# Swapping residues in a minibinder against a CN hydrolase domain-containing protein

The target is a CN hydrolase domain-containing protein from a Clostridiales bacterium.

Target sequence: MRVCMVTAGSINGVWHEKLAALTGRDVVVFGFNGLGLVSYKKELAGETEYFQDVAKLSGGLGSVVISGCDTDTYGVFRHSAVIADRGKILGVSDMARSIDDSEFVSGGSLRVYDTSAGRIGVLVEGDLLFSESARVLALCDAELIVCVMKKVTGAAPQLMLRAGAFSNGVAMLLVGKNYAAVSDIRGKIATAGSADVISAEVKIEKDYRLISERRRGLTRG

Starting binder, the first template: GKDDKVYYVIAENEKSGDHLNVEQLGRSKKGENFSYFLSFDGLKLSLLSEENKKELIDTLKKHKKEIEDSDDPDDKKSYRLISKLISELENS

Co-folded model of the target and the binder:
Amino acid sequence: MRVCMVTAGSINGVWHEKLAALTGRDVVVFGFNGLGLVSYKKELAGETEYFQDVAKLSGGLGSVVISGCDTDTYGVFRHSAVIADRGKILGVSDMARSIDDSEFVSGGSLRVYDTSAGRIGVLVEGDLLFSESARVLALCDAELIVCVMKKVTGAAPQLMLRAGAFSNGVAMLLVGKNYAAVSDIRGKIATAGSADVISAEVKIEKDYRLISERRRGLTRG
Amino acid sequence: GKDDKVYYVIAENEKSGDHLNVEQLGRSKKGENFSYFLSFDGLKLSLLSEENKKELIDTLKKHKKEIEDSDDPDDKKSYRLISKLISELENS
């Protein structure tokens, strides 16, 4: 799976006009730099078309496009990520759990999406820091877990990325402001950096024995 | 934009206690591959102020009116789903 992680610039600005720089990938992931704040009131009224910009980029690339965004649902604010595949919006994932964030409401469900590139689970912000989050997505047969964060600070995000990938047997990637990283199923950082565009080839493991051994404690017994 | 045709909601909405789930509610030009959509899963209705809930209801009523006379089967389905969503919001 060829992935591209974009840590700077907006979809409807720089990258809409630089489409050629993002071609040849199965999945293109933006952090919160991709969209910023999306008002559902303005989107529904046709005053803004930010989700349509994601769909157009996805259609122009012929690929899956994921972007972090804050969402404003008529005064209820959430940290979110939108996913499009080949010009169609597949959905919006909201951060399911928040620690002491009175400005942003946690809620919604953890979701896995059927895409042209495979089954992709999405984590938003602080969801990465809870081991249950990646496990839920893995139990729902995610083949890749994508996490988007505003800022990647301290040791905990990379620690949880590696641990989540290792303990669940699913490759994981993280995109934030001026940082992106990929962990393989062994918990090894395969790619990491701070460039605006970081490319990686993510191996989807098919060794069911290895995956089964790491998931053995996830069943009813 | 202002001249865009109202497109169809192909969404399910359900109320579970005091939570509202809307998978897809959006606005798109008919015949295009993309849609605007409204998606909120597990929205606790008590988090909406009465003023903001009224604004959402008014927006939904406006969209409902734009399609009320359409013979398009997708518009008729959207009309029913939007009507259900308005009722759930008004009864919250």

Every structure and binding effect here, however plausible, is computed rather than measured.

## 1. F34->M/E55->H/L56->A

The binder's F34 rests on target Q52, A55 and K56. Its E55 and L56 contact target Y74, and E55 forms a salt bridge with target K41.

Computationally, this variant binds very unfavorably compared with the template, which stays. No reliable pose emerges. Losing a ring, a charge pair and a leucine together may remove too much support.

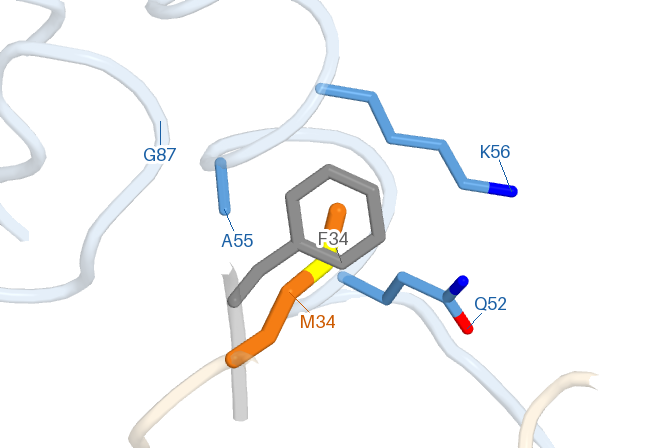
F34->M near target Q52, A55 and K56, with the old side chain gray, the new one orange and target residues blue. Each close-up shows one of several predicted models, with close polar atoms joined by dashes; only those that persist from model to model count as bonds in the text.

## 2. F37->V/S39->N/L56->R

Binder F37 lies against target I89, G91 and V92, S39 hydrogen-bonds through its backbone to target Y40, and L56 meets target Y74.

As for these swaps, the binder ends up binding far worse in the prediction, and they are dropped. Again the placement is uncertain. Valine's shorter reach and arginine's charge could both spoil nonpolar packing.

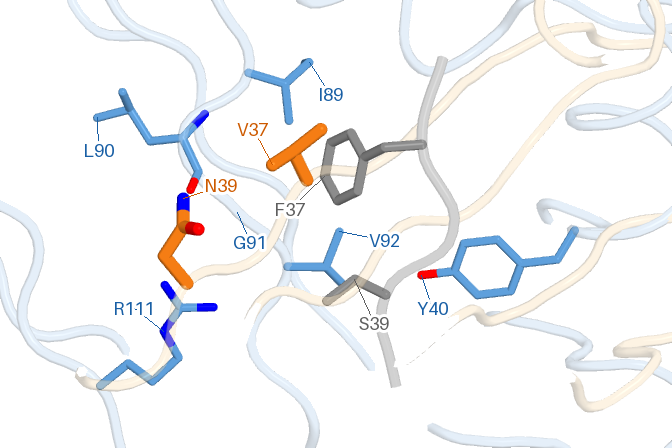
F37->V/S39->N laid onto the template's pose, near target Y40, I89, G91 and V92.

## 3. E23->R/S35->G/E55->D

Binder E23 has no lasting target contact, S35 grazes target I89, and E55 engages target K41 and Y74.

Were the binder to take on these swaps, the expected result would be an improvement in binding, so this variant becomes the template. D55 keeps both partners with a shorter side chain, G35 makes no steady contact, and R23 touches target R111 despite their like charges. These contacts do not clearly explain the gain.

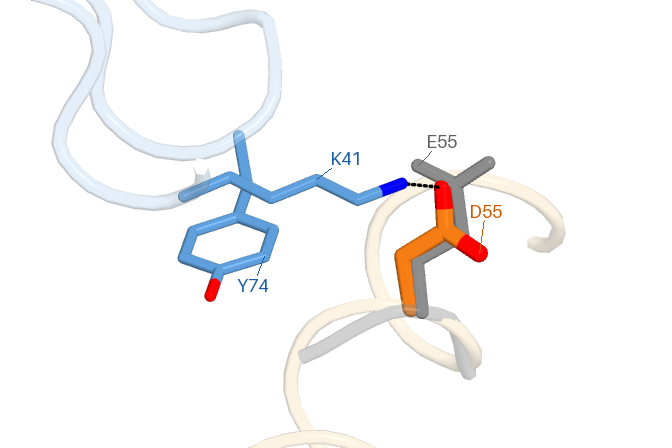
E55->D beside target K41 and Y74.

## 4. Q24->F/L38->I/S39->E/H63->F

Binder Q24 makes no steady contact, and H63 only brushes target L44. L38 sits on target Y40 and L44, while S39 has its backbone bond to Y40.

The binder bearing these swaps is predicted to engage the target far more tightly than the template does, and replaces it. In a shifted pose, binder F24, F63 and Y8 gather around target L44. I38 adds target E43, E39 only skims Y40, and binder G35 gains a backbone hydrogen bond with target I89. Burying L44 among aromatic rings is a likely benefit, though no single swap can be credited.

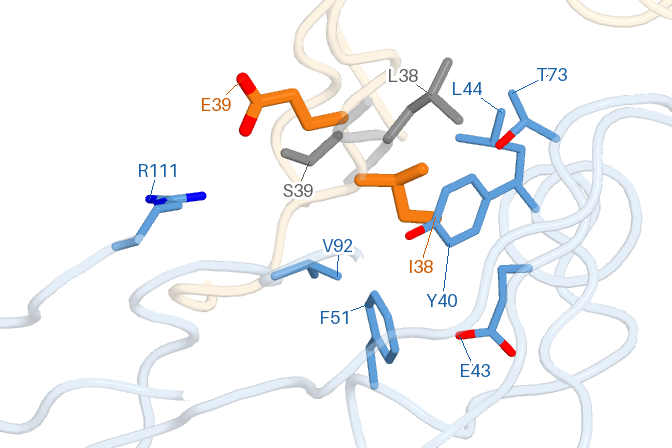
L38->I/S39->E among target Y40, E43, L44 and V92.

## 5. F24->V/L43->M/F63->Y

Binder F24 and F63 flank target L44, and L43 covers target T73 and V76.

This variant's modelled binding is much weaker than that of the template, which stands. The pose shifts, V24 hardly reaches L44, and M43 keeps only V76. Y63 adds a hydrogen bond to the backbone of L44, but this apparently cannot repay the thinner nonpolar packing.

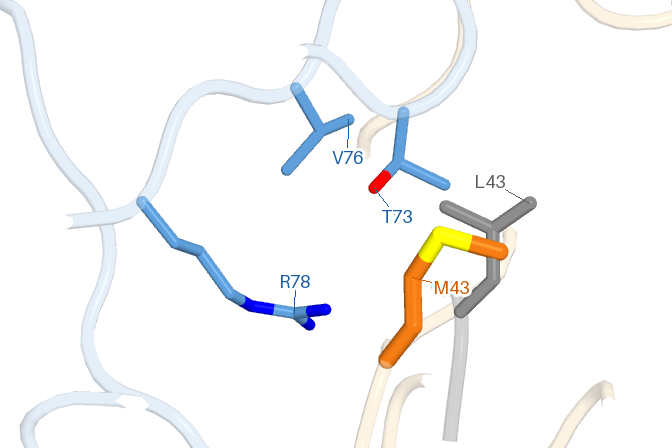
L43->M near target T73, V76 and R78.

## 6. G35->W/F37->V/N52->R

Binder G35 pairs its backbone with target I89, F37 spans target I89, L90 and G91, and N52 touches target Y74 and hydrogen-bonds to its backbone.

With these swaps in place, the binder is predicted to underperform the template badly, so none is kept. W35 retains the backbone bond and adds target K88. However, V37 reaches only I89, and R52 touches Y74 without the hydrogen bond. Those losses probably outweigh the added ring.

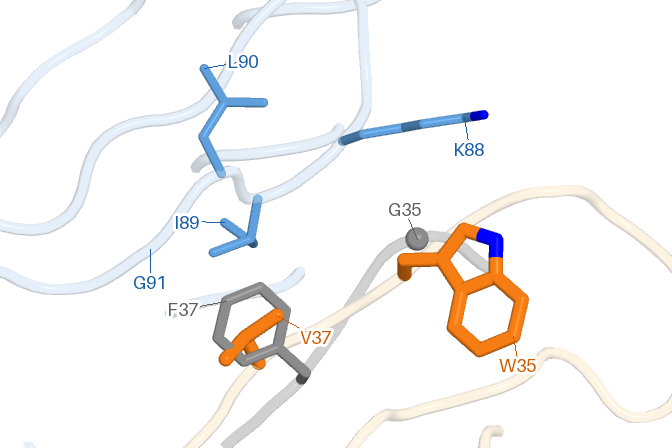
F37->V/G35->W along target K88, I89, L90 and G91.

## 7. F37->M/E39->L/F40->T/K62->Y

Binder F37 covers target I89 to G91, and binder F40 nestles among target Y40, L44, T73 and Y74. E39 and K62 lightly touch target Y40 and A45, respectively.

Computationally, this variant compares very poorly with the template and is set aside. The pose moves, leaving M37 and T40 with glancing contacts. L39 finds target R111, while Y62 finds no steady partner. Removing two broad rings from the binder's edge-on contact strand is the likeliest cost.

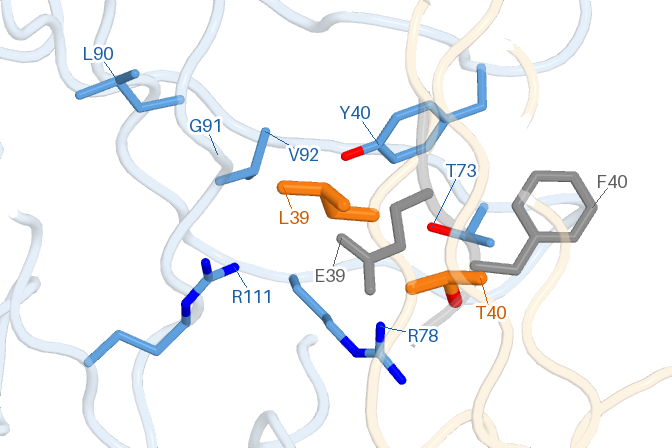
F40->T/E39->L near target Y40, T73, R78 and R111.

## 8. F37->M/I38->L/D55->I/L56->K

Binder F37 lies on target I89 to G91, and I38 on target Y40, E43 and L44. D55 and L56 contact target Y74, with D55 also bridging to target K41.

The binder ends up with far worse predicted binding, and the template stays. There is no trustworthy pose to inspect. Isoleucine cannot form the salt bridge, and lysine brings a positive charge toward target K41, so either may contribute.

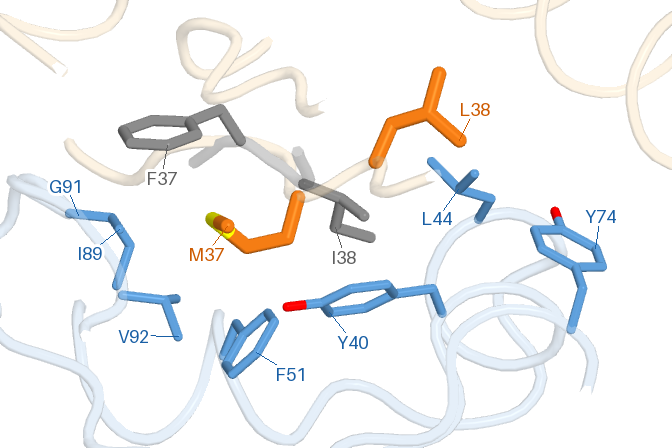
F37->M/I38->L near target Y40, L44, I89 and G91.

## 9. G35->S/D55->E/L56->F

Binder G35 holds the backbone bond to target I89. D55 pairs with target K41 and, like L56, leans on target Y74.

Adopting these swaps would bring a large predicted loss of binding, so they are discarded. E55 and F56 keep their partners, but S35 loses the backbone bond, and binder F40 leaves target L44 and Y74. The bulkier helix residues may crowd Y74 and disturb its other neighbors.

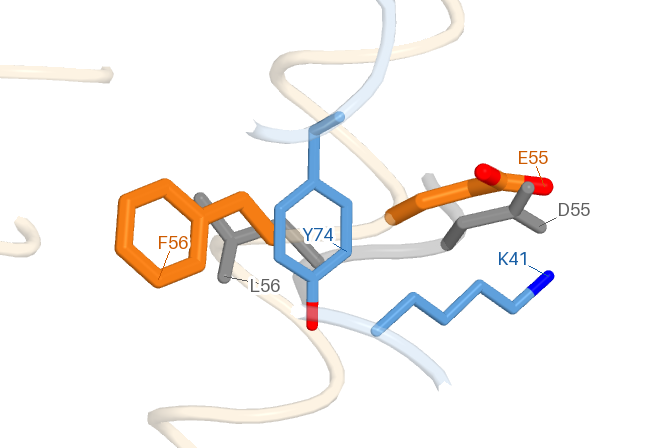
D55->E/L56->F beside target K41 and Y74.

## 10. Y8->D/G35->W/L43->T/T59->M

Binder Y8 and T59 touch target L44, and T59 hydrogen-bonds to target Y74. G35 bonds to target I89, while L43 rests on target T73 and V76.

This variant is expected to engage the target far less tightly than the template, which remains. It adopts a different pose, with D8 and T43 out of steady contact and W35 grazing I89. M59 reaches target L44 and A45 but lacks threonine's hydroxyl. Small polar residues seem poor replacements on these nonpolar patches.

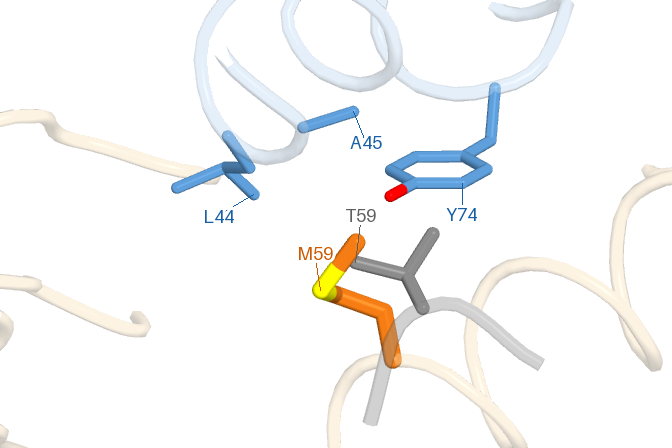
T59->M near target L44, A45 and Y74.

## 11. F24->L/F37->A/D41->E/D55->E

Binder F24 meets target L44, F37 covers target I89 to G91, and D55 engages target K41 and Y74. Binder D41 makes a backbone bond to target R78 but sits near the like-charged target D94.

Predicted binding here is much weaker than the template's, and nothing carries forward. L24 and E55 keep their partners, and E41 adds hydrogen bonds to target S109. Yet A37 scarcely touches I89, and binder F40 leaves target L44 and Y74. The new polar bonds apparently do not make up for lost aromatic packing.

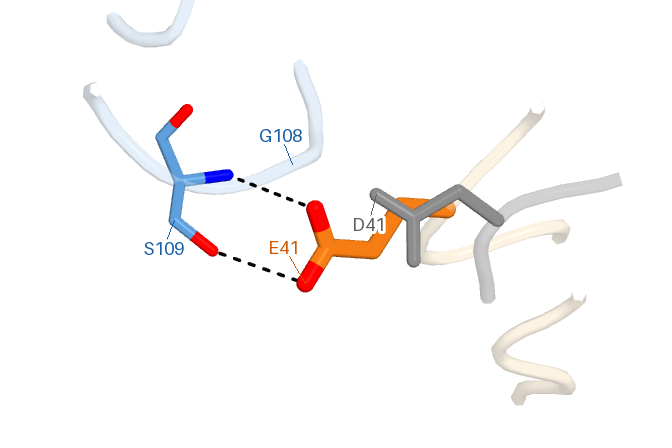
D41->E near target G108 and S109.

## 12. N13->Y/D41->K

Binder N13 has no steady target contact. Binder D41 bonds to target R78 through its backbone and lies close to target D94.

With both swaps in place, the binder outperforms the template in the prediction and takes its place. Binder K41 forms a salt bridge with D94 and hydrogen-bonds to the backbone of target V92, while Y13 makes no steady contact. Turning repulsion into attraction is the natural explanation, although the lysine is not tested alone.

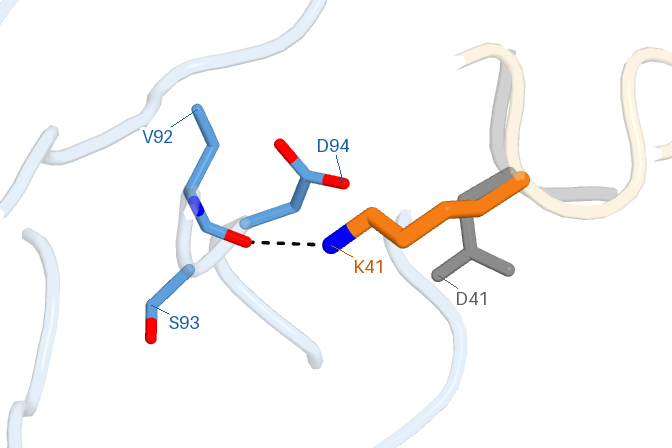
D41->K beside target V92, S93 and D94.

## 13. F24->Q/K62->R

Binder F24 presses on target L44, and K62 now hydrogen-bonds to the backbone of target A45.

Computationally, this variant binds far less favorably than the template, which is retained. Q24 only brushes L44, and R62 bonds to the backbone of L44 instead. Binder G35 loses its bond to target I89, and F40 loses target L44 and Y74. Removing the ring at position 24 plausibly loosens the whole cluster.

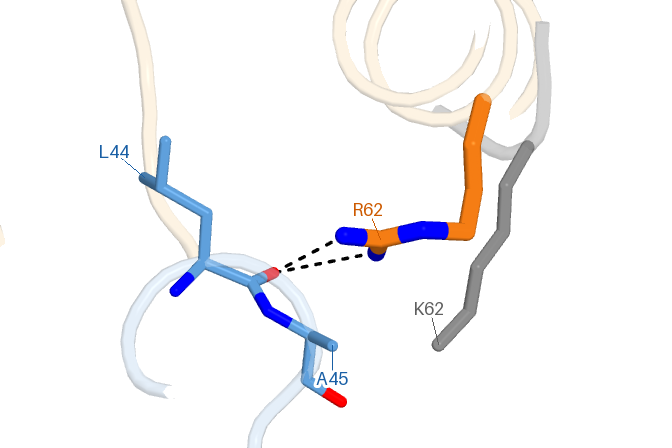
K62->R near target L44 and A45.

## 14. V6->Y/I38->W/L56->F

Binder V6 skims target Q52, I38 fits among target Y40, E43, L44 and F51, and L56 touches target Y74.

With these larger residues, the binder ends up binding far worse in the model, and the template stays. Y6 gains a hold on Q52 and F56 keeps Y74, but W38 contacts only F51 and Q52. Binder F37 also loses its packing on target I89 to G91. Tryptophan may be too large for the isoleucine's niche, displacing its neighbor.

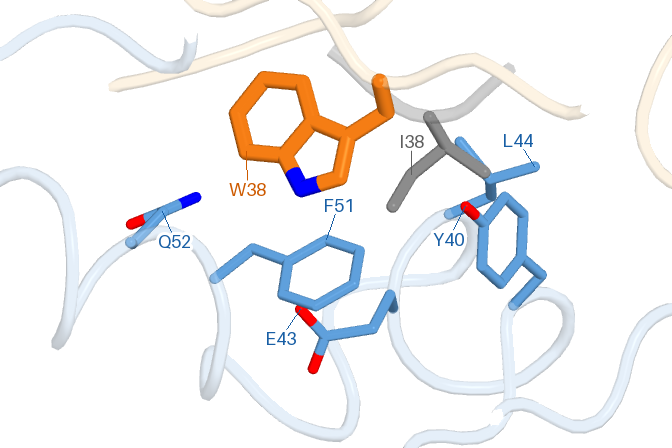
I38->W among target Y40, E43, L44, F51 and Q52.

## 15. E39->I/L43->E/D55->E

Binder E39 grazes target Y40, L43 covers target T73 and V76, and D55 contacts target K41 and Y74.

These swaps would cause a steep predicted drop in binding and are not adopted. Binder E43 gains a salt bridge with target R78 but loses T73, and I39 makes only faint contacts. E55 keeps K41 without Y74, and the backbone bond to target I89 passes from binder G35 to F34. A new charge pair seems insufficient when the surrounding fit slips.

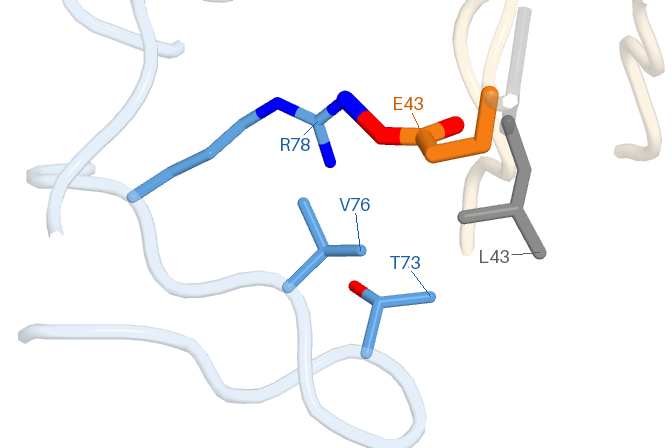
L43->E near target T73, V76 and R78.

## 16. F24->R/G35->A/Y36->E/T59->L

Binder F24 and T59 contact target L44, with T59 also bonding to target Y74. G35 pairs with target I89, and Y36 lies over target Q52 and A55.

This variant is modelled to hold the target far less tightly than the template, which stands. In a shifted pose, R24 and E36 lack steady contacts and A35 barely reaches I89. L59 touches target L44 and A45 without bonding to Y74. Trading two rings for charges likely sacrifices too much packing.

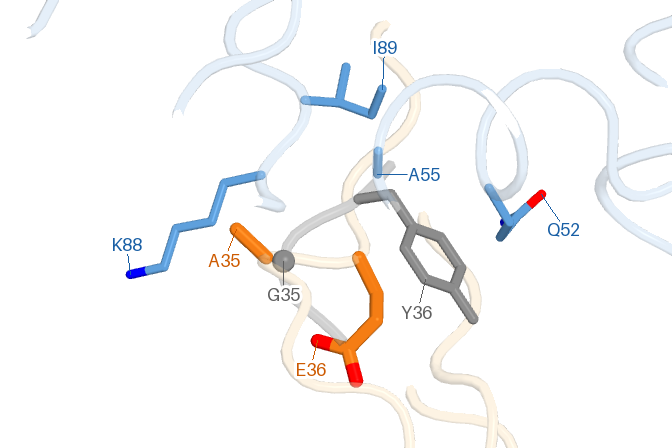
Y36->E/G35->A near target Q52, A55, K88 and I89.

## 17. Y36->L/I38->E

Binder Y36 covers target Q52 and A55, while I38 sits among target Y40, E43, L44 and F51.

Computed binding is much weaker than the template's, so neither swap is kept. L36 only skims target I89 to G91. E38 hydrogen-bonds to target Y40 and touches V92 but leaves the rest of the niche, and binder K41 loses its bridge to target D94. A carboxylate probably suits this largely nonpolar niche poorly, especially beside target E43.

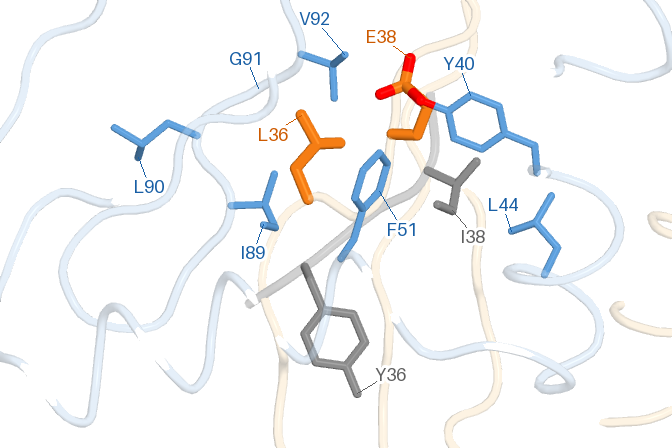
I38->E/Y36->L near target Y40, L44, F51, I89 and V92.

## What the predictions favor

The best design is variant 12, which carries the swaps of variants 3, 4 and 12. It has a confidently modelled interface and far better predicted binding than the start.

Final binder: GKDDKVYYVIAEYEKSGDHLNVRFLGRSKKGENFGYFIEFKGLKLSLLSEENKKDLIDTLKKFKKEIEDSDDPDDKKSYRLISKLISELENS

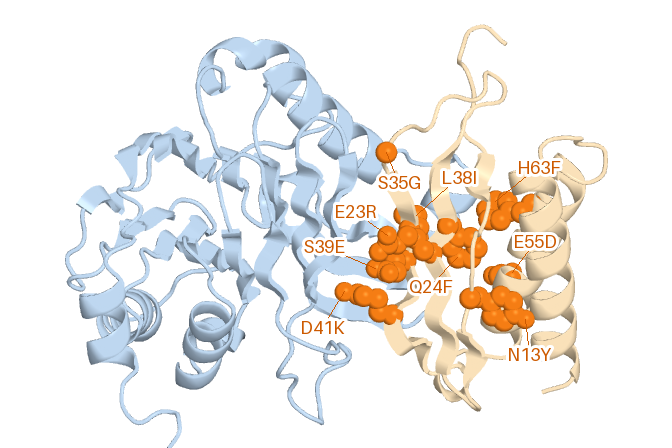
The final complex, with the target pale blue, the binder pale orange and side chains that differ from the start as orange spheres.

Because swaps come in groups, each positional preference is an inference. The predictions favor aromatic cover for target L44 from binder Y8, F24 and F63. Along the binder's strand, they favor Y36 over target Q52 and A55, F37 across target I89 to G91, compact I38 in the niche by target Y40 and F51, F40 between target L44 and Y74, and L43 on target T73 and V76. Glycine at binder position 35 accompanies the backbone pairing with target I89.

Around target Y74, the preferred binder residues are modest in size: L56 for packing, and N52 and T59 for hydrogen bonds. Charges are favored where they complement the target, with binder D55 facing target K41 and binder K41 facing target D94.

The predictions disfavor giving up the rings at binder positions 24, 36, 37 and 40, adding bulk at 38 or 56, and placing charges at nonpolar contacts, even when a new hydrogen bond or salt bridge results.